The site on this GAT domain-containing protein from Bacillota posed a problem of covering a broad, largely helical surface rich in methionine, leucine and isoleucine while accommodating the charged side chains around it. The starting design was an 88-residue minibinder with four helices.

Target sequence: MADYNDSKNSKDKPRWMQEPSLRNIPEEKLDFLQKMVFESNNLSQKELMPFLMALAQRSRAANITFTQEEMTAIIEAIKKYSTPEELMKMNQIMKLMQRRK

Starting binder sequence: MSILKEFFDFLENFKGDTLDELAKAFEKFVKKLAKKYGLSKEEEKEYIETMNFLVKQLKESRSFILIFFIIFVGMKKFYDEFKELDNN

Backbone model:
């Protein structure tokens, strides 16, 4: 079944983060992603704004940035564990984001 | 002072409670950047429309993985755009 929906252990990484293609991403960046994902998993809409503000503060303090190669690897890992409906939405979003320039 | 630094300052100092309030505040932020740094009307419009679009997608999403995806690509997009503006 869909592993990303069945993950009940809040201490464990989501399965898409365990993809071998992400092994070249520095551990500090993966730790940052894991915290972001873990904290977003249980958010209500009301909690989303405080989460976004905390995320911005932490990314700035840790100087966490992702290269284009790292970004591509993360997106491909996420897509592997997404439903067809989620993939369609992701592709639509990426197309609109890429139309700049 | 840099545009990227101002973007992070905007995010860290935002006091609203909703995604709609974030989109409105971001519009004000972009207009301030345009006046201060001379952004074209087209750049100003594109940044505002991009945030409005992402806020709409976040509000419509029922999937945790999709919500994470939207946040992740949105932050990367604005980071890259504002860093590029600082380098030009």
């Amino acid at each position: 079944m869909a592993d990303y929906n069945d993950s009940k252990n809040s201490k464990d990484k989501p399965r898409w983060m365990q993809e071998p293609s992400l092994r070249n991403i520095p551990e500090e960046k993966l730790d940052f992603l894991q915290k972001m994902v873990f904290e977003s998993n249980n958010l209500s809409q009301k909690e989303l704004m405080p989460f976004l503000m905390a995320l911005a503060q932490r990314s700035r303090a840790a100087n966490i940035t992702f290269t284009q190669e790292e970004m591509t690897a993360i997106i491909e890992a996420i897509k592997k564990y997404s439903t067809p409906e989620e993939l369609m939405k992701m592709n639509q979003i990426m197309k609109l984001m890429q139309r700049r320039k | 002072m840099s545009i990227l630094k101002e973007f992070f300052d905007f995010l860290e100092n935002f006091k609203g409670d909703t995604l709609d309030e974030l989109a409105k505040a971001f519009e004000k932020f972009v207009k301030k950047l345009a006046k201060k740094y001379g952004l074209s009307k087209e750049e100003e419009k594109e940044y505002i429309e991009t945030m409005n679009f992402l806020v709409k997608q976040l509000k419509e999403s029922r999937s945790f993985i999709l919500i994470f995806f939207i946040i992740f690509v949105g932050m990367k997009k604005f980071y890259d755009e504002f860093k590029e503006l600082d380098n030009n």

All structures and binding outcomes were computed from modelled interfaces, and none was measured. Each round was compared with the parent sequence, the best design up to that point. All replacements were in the binder.

Round 1 combined p.Asp9Thr + p.Ser63Val. Asp9, in helix 1, formed a salt bridge with target Arg60, and loop residue Ser63 hydrogen-bonded to target Glu86. The predicted outcome was a large loss of affinity. No reliable pose emerged, possibly because neither polar interaction could be kept.

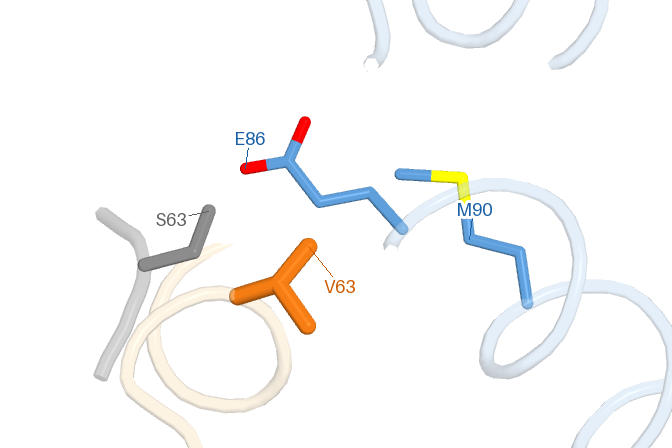
The p.Ser63Val replacement is overlaid on the parent pose near target Glu86 and Met90, with the old side chain gray, the new one orange and target residues blue. Each close-up shows one of several predicted models, with close polar atoms joined by dashes; the text counts only contacts that most of the models share.

Round 2 tested p.Phe68Ile in helix 4, where the ring lay against target Trp16, Leu33, Met36, Val37 and Ile78. The variant was expected to bind less tightly than the parent sequence. Isoleucine reached only Met36 and Ile78, suggesting that it underfilled this pocket.

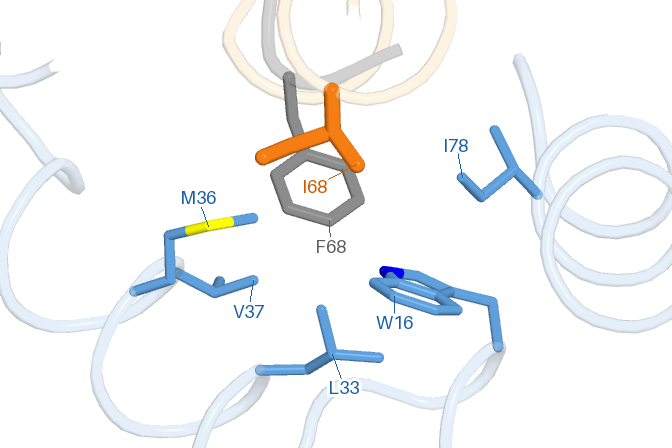
The p.Phe68Ile replacement is shown with target Trp16, Leu33, Met36, Val37 and Ile78.

Round 3 modified the binder through p.Phe8Tyr + p.Lys76Phe. Phe8 rested on target Arg60, while Lys76, in helix 4, touched target Met71 and hydrogen-bonded to the backbone of target Phe66. Predicted affinity rose, and both replacements were carried forward. Tyr8 stayed on Arg60, and Phe76 spread across target Ser59, Ile64, Thr65, Phe66 and Met71. Broader burial may have helped, although the two changes arrived together.

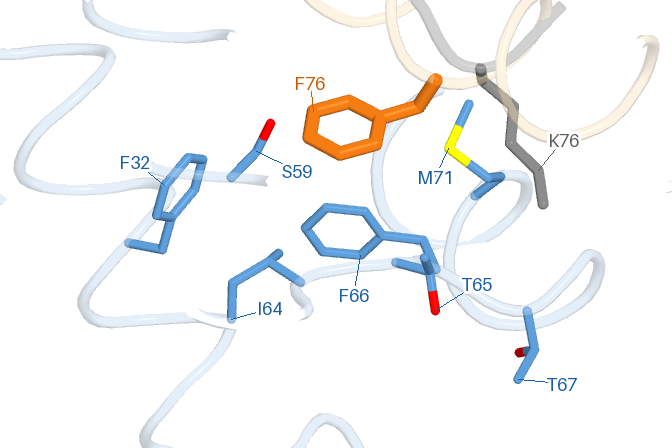
The p.Lys76Phe replacement is shown with target Ser59, Ile64, Thr65, Phe66 and Met71.

Round 4 introduced p.Glu84Pro at a helix 4 position with no persistent target contact. The prediction was a large loss of affinity. Proline made no contact either, but binder Phe69 lost target Ile78 and binder Val73 lost target Met94. Lacking an amide hydrogen, proline probably disturbed the helix.

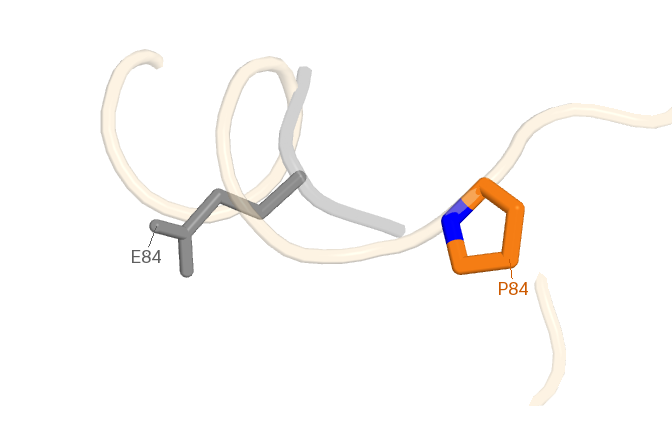
The p.Glu84Pro replacement is shown with the old binder overlaid on the new pose and no target residue nearby.

Round 5 paired p.Ile71Ser + p.Glu84Lys. Ile71, in helix 4, touched target Met36 and Phe51, whereas Glu84 lay off the interface. Binding was expected to be weaker than for the parent sequence. The pose changed, placing Ser71 against target Met97 and leaving Lys84 without a partner. Neither replacement could be blamed individually.

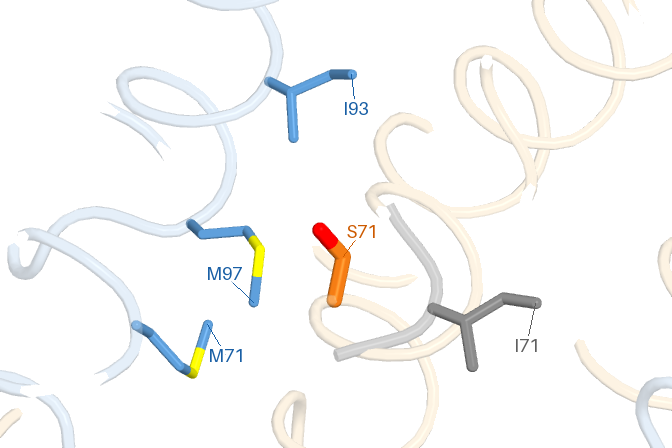
The p.Ile71Ser replacement is shown near target Met71, Ile93 and Met97, with the old binder overlaid on the new pose.

Round 6 altered the binder through p.Lys5Glu + p.Ser63Gly + p.Phe72Tyr. Lys5 sat near the like charge of target Arg60, Ser63 bonded to target Glu86, and Phe72, in helix 4, nestled among target Leu33, Met36, Phe66, Met71 and Ile74. Predicted affinity fell. In a different pose, Glu5 paired with Arg60, but Gly63 and Tyr72 had no lasting contacts. A more flexible loop or a hydroxyl in a nonpolar pocket may have outweighed the new salt bridge.

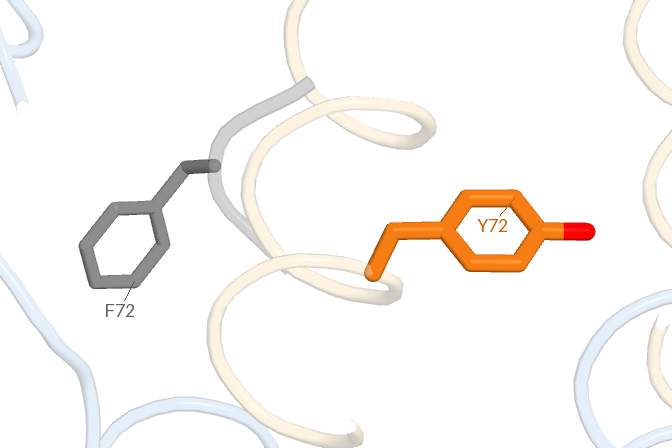
The p.Phe72Tyr replacement is shown with the old binder overlaid on the new pose and no target residue nearby.

Round 7 combined p.Phe14Tyr + p.Phe69Val + p.Met75Gln. Loop residue Phe14 touched target Met49 and Met53. In helix 4, Phe69 contacted target Ile75, Ile78, Met90, Ile93 and Met94, and Met75 met target Leu55 and Ala56. The computed outcome was a large loss of affinity. No dependable pose was found, plausibly because each change reduced nonpolar bulk or added polarity against hydrophobic partners.

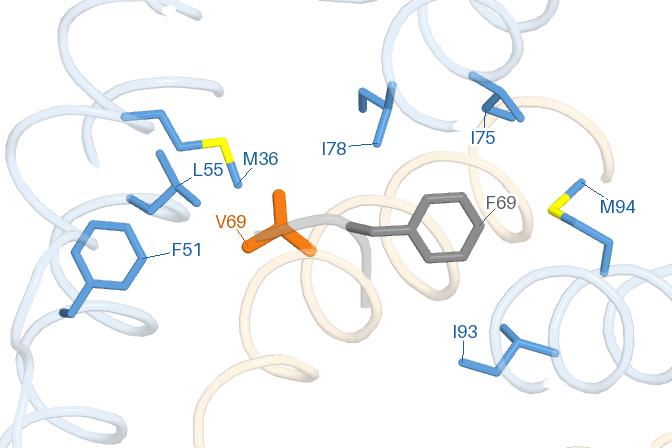
The p.Phe69Val replacement is overlaid on the parent pose near target Ile75, Ile78, Ile93 and Met94.

Round 8 tested p.Val73Met + p.Glu81Tyr in helix 4. Val73 touched target Ile75, Met94 and Met97, while Glu81 grazed target Met97 and Arg99. The variant was predicted to bind less tightly. Met73 lost Met94, and Tyr81 only brushed target Arg100. The longer methionine may have fitted poorly, or the acid may have been missed near the arginines.

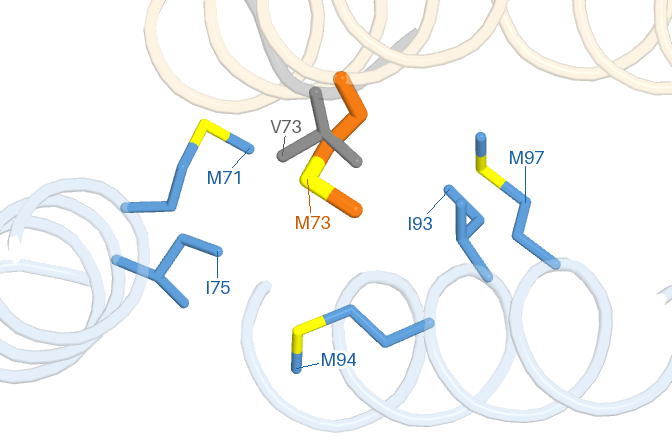
The p.Val73Met replacement is shown with target Ile75, Met94 and Met97.

Round 9 changed the binder through p.Phe72Leu alone, removing the ring from the pocket between target Leu33 and Ile74. Predicted affinity held about steady, and the parent sequence was retained. Leucine kept only target Met36 and Met71, suggesting that a smaller hydrophobe sufficed.

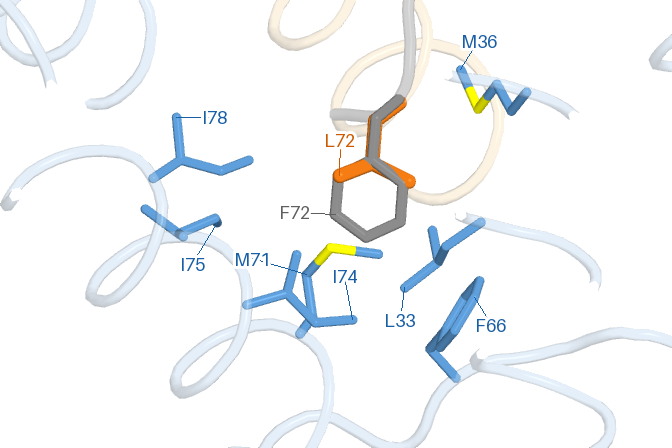
The p.Phe72Leu replacement is shown with target Leu33, Met36, Phe66, Met71 and Ile74.

Round 10 used p.Phe72Leu + p.Phe76Lys, replacing both rings that touched target Phe66 and Met71. The predicted outcome was essentially no change in affinity, and neither replacement was kept. Leu72 contacted both residues, and Lys76 regained its bond to the Phe66 backbone. That bond may have offset the lost burial, so the round 3 gain could not simply be assigned to Phe76.

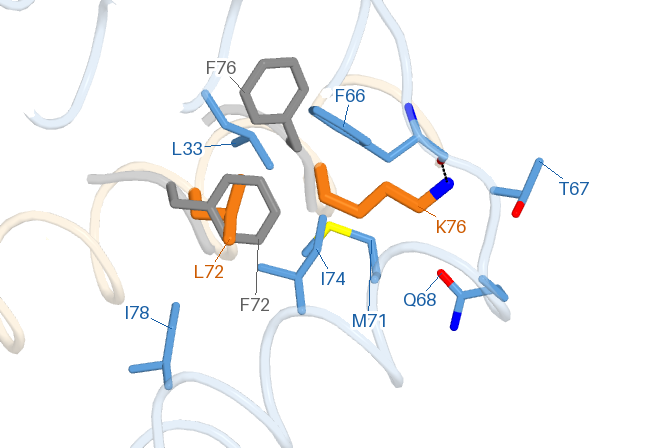
The p.Phe72Leu + p.Phe76Lys replacements are shown with target Leu33, Phe66, Met71 and Ile74.

Round 11 combined p.Phe64Asn + p.Phe72Leu + p.Met75Leu in helix 4. Phe64 skimmed target Asn41 and Asn42, Phe72 occupied its pocket, and Met75 lay on target Leu55 and Ala56. The variant was expected to bind more tightly, and it became the parent sequence. Asn64 lightly touched target Ser40, Asn41 and Asn42, Leu72 met target Met36 and Met71, and Leu75 kept the methionine's partners. Binder Glu81 also gained a salt bridge with target Arg100. Since Leu72 alone had been neutral, a better polar match at 64 or a less flexible side chain at 75 may have contributed.

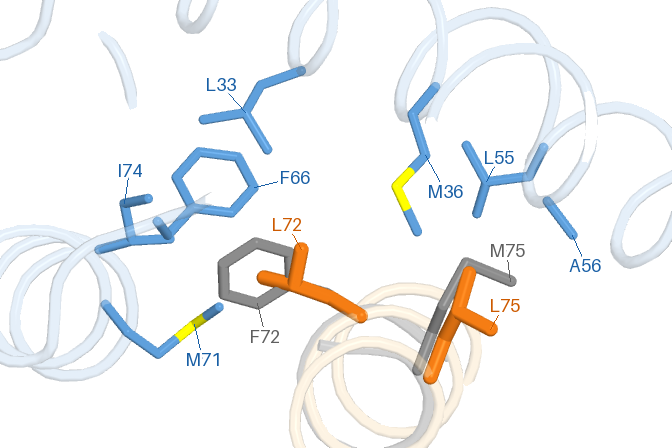
The p.Phe72Leu + p.Met75Leu replacements are shown with target Met36, Leu55, Ala56 and Met71.

Round 12 modified helix 4 through p.Tyr79Arg + p.Glu81Leu. Tyr79 hydrogen-bonded to target Ser59, and Glu81 paired with target Arg100. Predicted affinity stayed about level, leaving the parent sequence in place. Arg79 rested on target Thr65, and Leu81 lost contact. The original polar bonds probably contributed little, although a new bond from binder Asn64 to the target Asn42 backbone may have compensated.

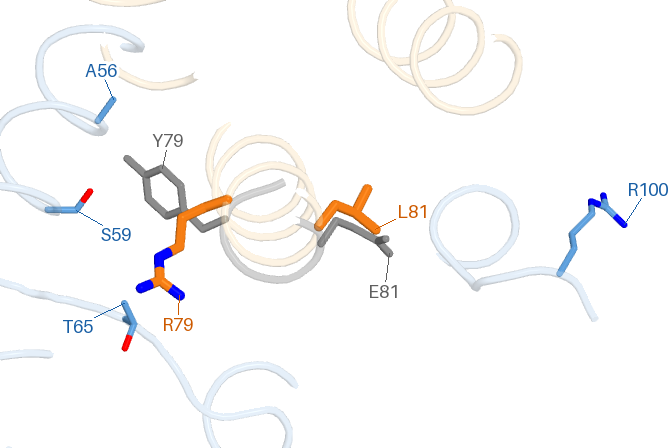
The p.Tyr79Arg + p.Glu81Leu replacements are shown with target Ala56, Ser59, Thr65 and Arg100.

Round 13 introduced p.Leu11Ala + p.Leu22Ala + p.Glu81Phe. Leu11, in helix 1, touched target Met53 and Ala56, Leu22, in helix 2, touched target Met49, and Glu81 paired with target Arg100. The prediction was a steep loss of affinity. Ala11 kept only Met53, Ala22 still met Met49, and Phe81 grazed Arg100. Shortening both leucines may have loosened the binder's core along with its interface.

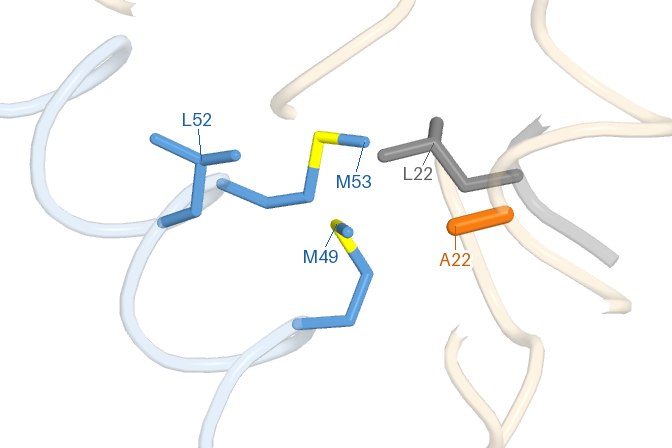
The p.Leu22Ala replacement is shown with target Met49, Leu52 and Met53.

Round 14 tested p.Tyr8Lys + p.Tyr47Trp + p.Phe69His. Tyr8 lay on target Arg60, Tyr47, in helix 3, lay on target Arg100, and Phe69 filled its hydrophobic pocket. The variant was expected to bind far less tightly. Lys8 left Arg60 and brushed target Thr65, Trp47 stayed on Arg100, and His69 retained only target Met90 and Met94. Charge repulsion at 8 and buried polarity at 69 were both plausible causes.

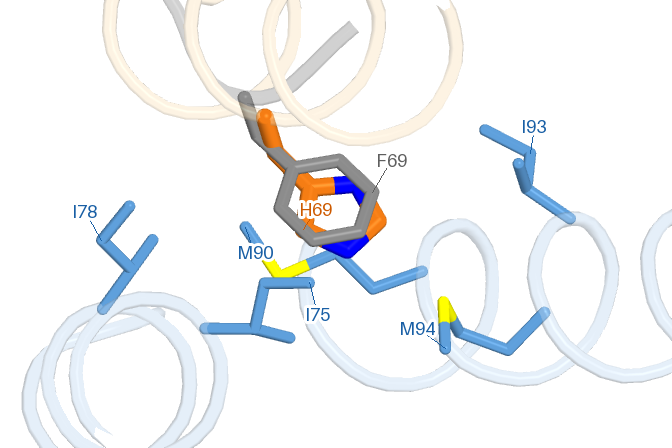
The p.Phe69His replacement is shown with target Ile75, Ile78, Met90, Ile93 and Met94.

Round 15 changed the binder through p.Ile71Ser alone, at the residue touching target Met36 and Phe51. Predicted affinity rose, and the replacement was carried forward. Ser71 kept only Phe51, while hydrogen bonds appeared from the binder Lys59 backbone to target Gln45 and from binder Asn64 to the target Asn42 backbone. The smaller side chain may have let its neighbours settle. The contrast with round 5 could reflect either Lys84 or the different parent sequence.

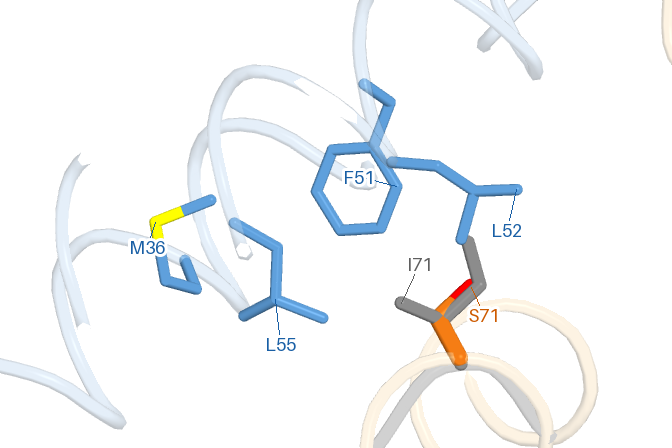
The p.Ile71Ser replacement is shown with target Met36, Phe51, Leu52 and Leu55.

Round 16 combined p.Glu43Ile + p.Glu46Met + p.Lys77Ala. In helix 3, Glu43 grazed target Arg99 and Glu46 formed a salt bridge with it. Lys77, in helix 4, lay along target Met97 and bonded to its backbone. The computed outcome was a large loss of affinity. Ile43 made no lasting contact, Met46 touched target Leu96, and Ala77 only brushed target Phe66. Stripping polar partners from the target's C-terminal end was a likely cause.

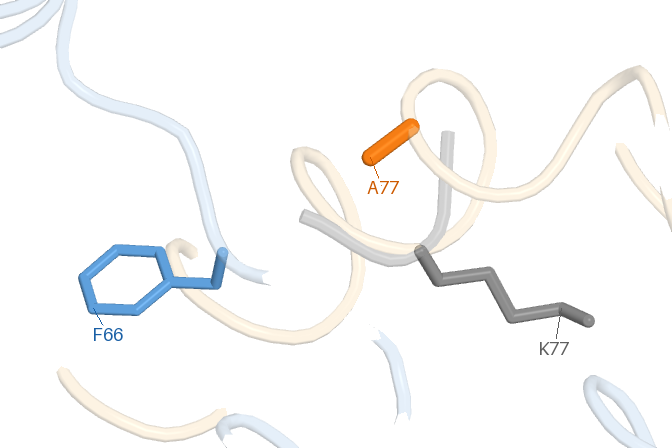
The p.Lys77Ala replacement is shown near target Phe66, with the old binder overlaid on the new pose.

Round 17 paired p.Glu12Tyr + p.Phe53Tyr. Glu12, in helix 1, formed a salt bridge with target Arg60, and Phe53, in helix 3, lay against target Ile93 and Leu96. Binding was predicted to be far weaker than for the parent sequence. No credible pose resulted, perhaps owing to the lost charge pair, a hydroxyl beside nonpolar residues, or both.

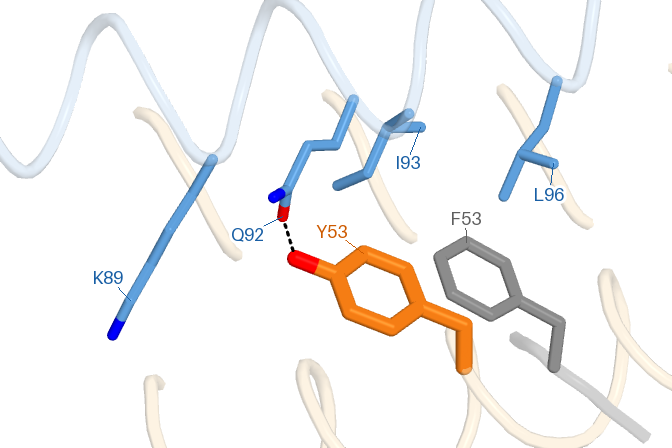
The p.Phe53Tyr replacement is shown with target Lys89, Gln92, Ile93 and Leu96.

Round 18 modified the binder through p.Asn64Gln, where the asparagine hydrogen-bonded to target Asn41 and the Asn42 backbone. Predicted affinity was about unchanged, and Asn64 was retained. Glutamine bonded instead to target Ser40 and the Val37 backbone, apparently an even exchange.

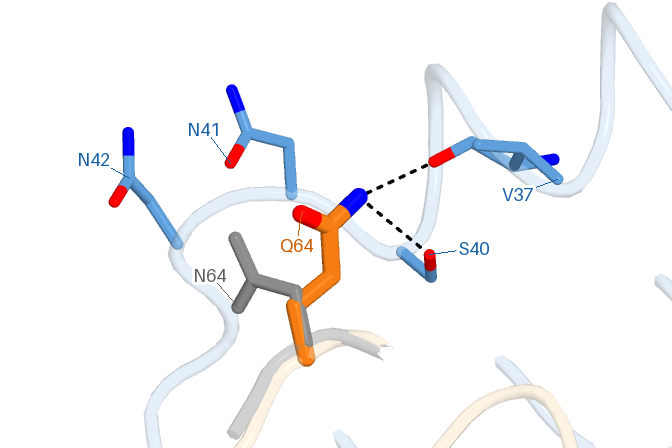
The p.Asn64Gln replacement is shown with target Val37, Ser40, Asn41 and Asn42.

Round 19 tested p.Phe14Leu + p.Glu46Leu + p.Leu72Asn. Phe14 touched target Met49, Glu46 paired with target Arg99, and Leu72 met target Leu33 and Met71. The predicted outcome was a large loss of affinity. Leu14 kept Met49, Leu46 grazed target Leu96, and Asn72 shifted to target Leu55. The lost salt bridge and an amide in nonpolar surroundings probably both carried a cost.

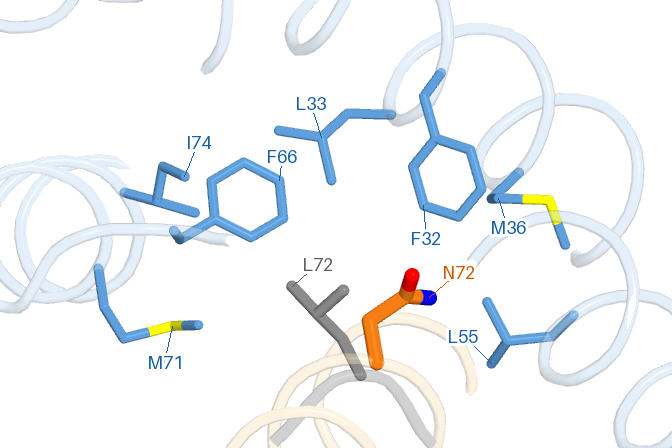
The p.Leu72Asn replacement is shown with target Leu33, Leu55, Phe66 and Met71.

The best design overall came from round 15 and carried p.Phe8Tyr + p.Phe64Asn + p.Ile71Ser + p.Phe72Leu + p.Met75Leu + p.Lys76Phe. It was predicted to bind far better than the starting design, with a confidently modelled interface.

Final binder sequence: MSILKEFYDFLENFKGDTLDELAKAFEKFVKKLAKKYGLSKEEEKEYIETMNFLVKQLKESRSNILIFFISLVGLFKFYDEFKELDNN

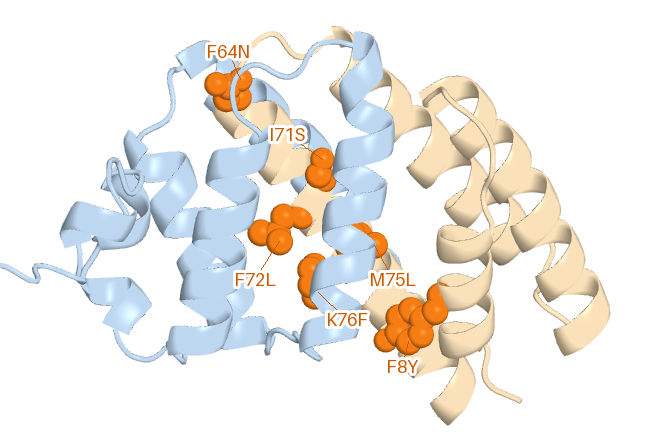
The final complex is shown with the target pale blue, the binder pale orange and side chains that differ from the start as orange spheres.

The predictions favored an interface carried by helix 4, with phenylalanine at binder positions 68 and 69 filling the pockets around target Trp16 and Met94. Leucine sufficed at 72 and 75, serine was preferred to isoleucine at 71 in the later background, an amide suited 64, and 76 accepted phenylalanine or lysine. Evidence from combined replacements also supported keeping binder Leu11, Leu22, Phe53 and Val73 on nonpolar surfaces, Glu12 and Glu46 opposite target Arg60 and Arg99, Ser63 beside target Glu86, and Lys77 at the target Met97 backbone. The changes to avoid were proline within helix 4, a smaller side chain at 68 and, less certainly, polar groups at 53, 69 or 72 and removal of the acids facing Arg60 and Arg99.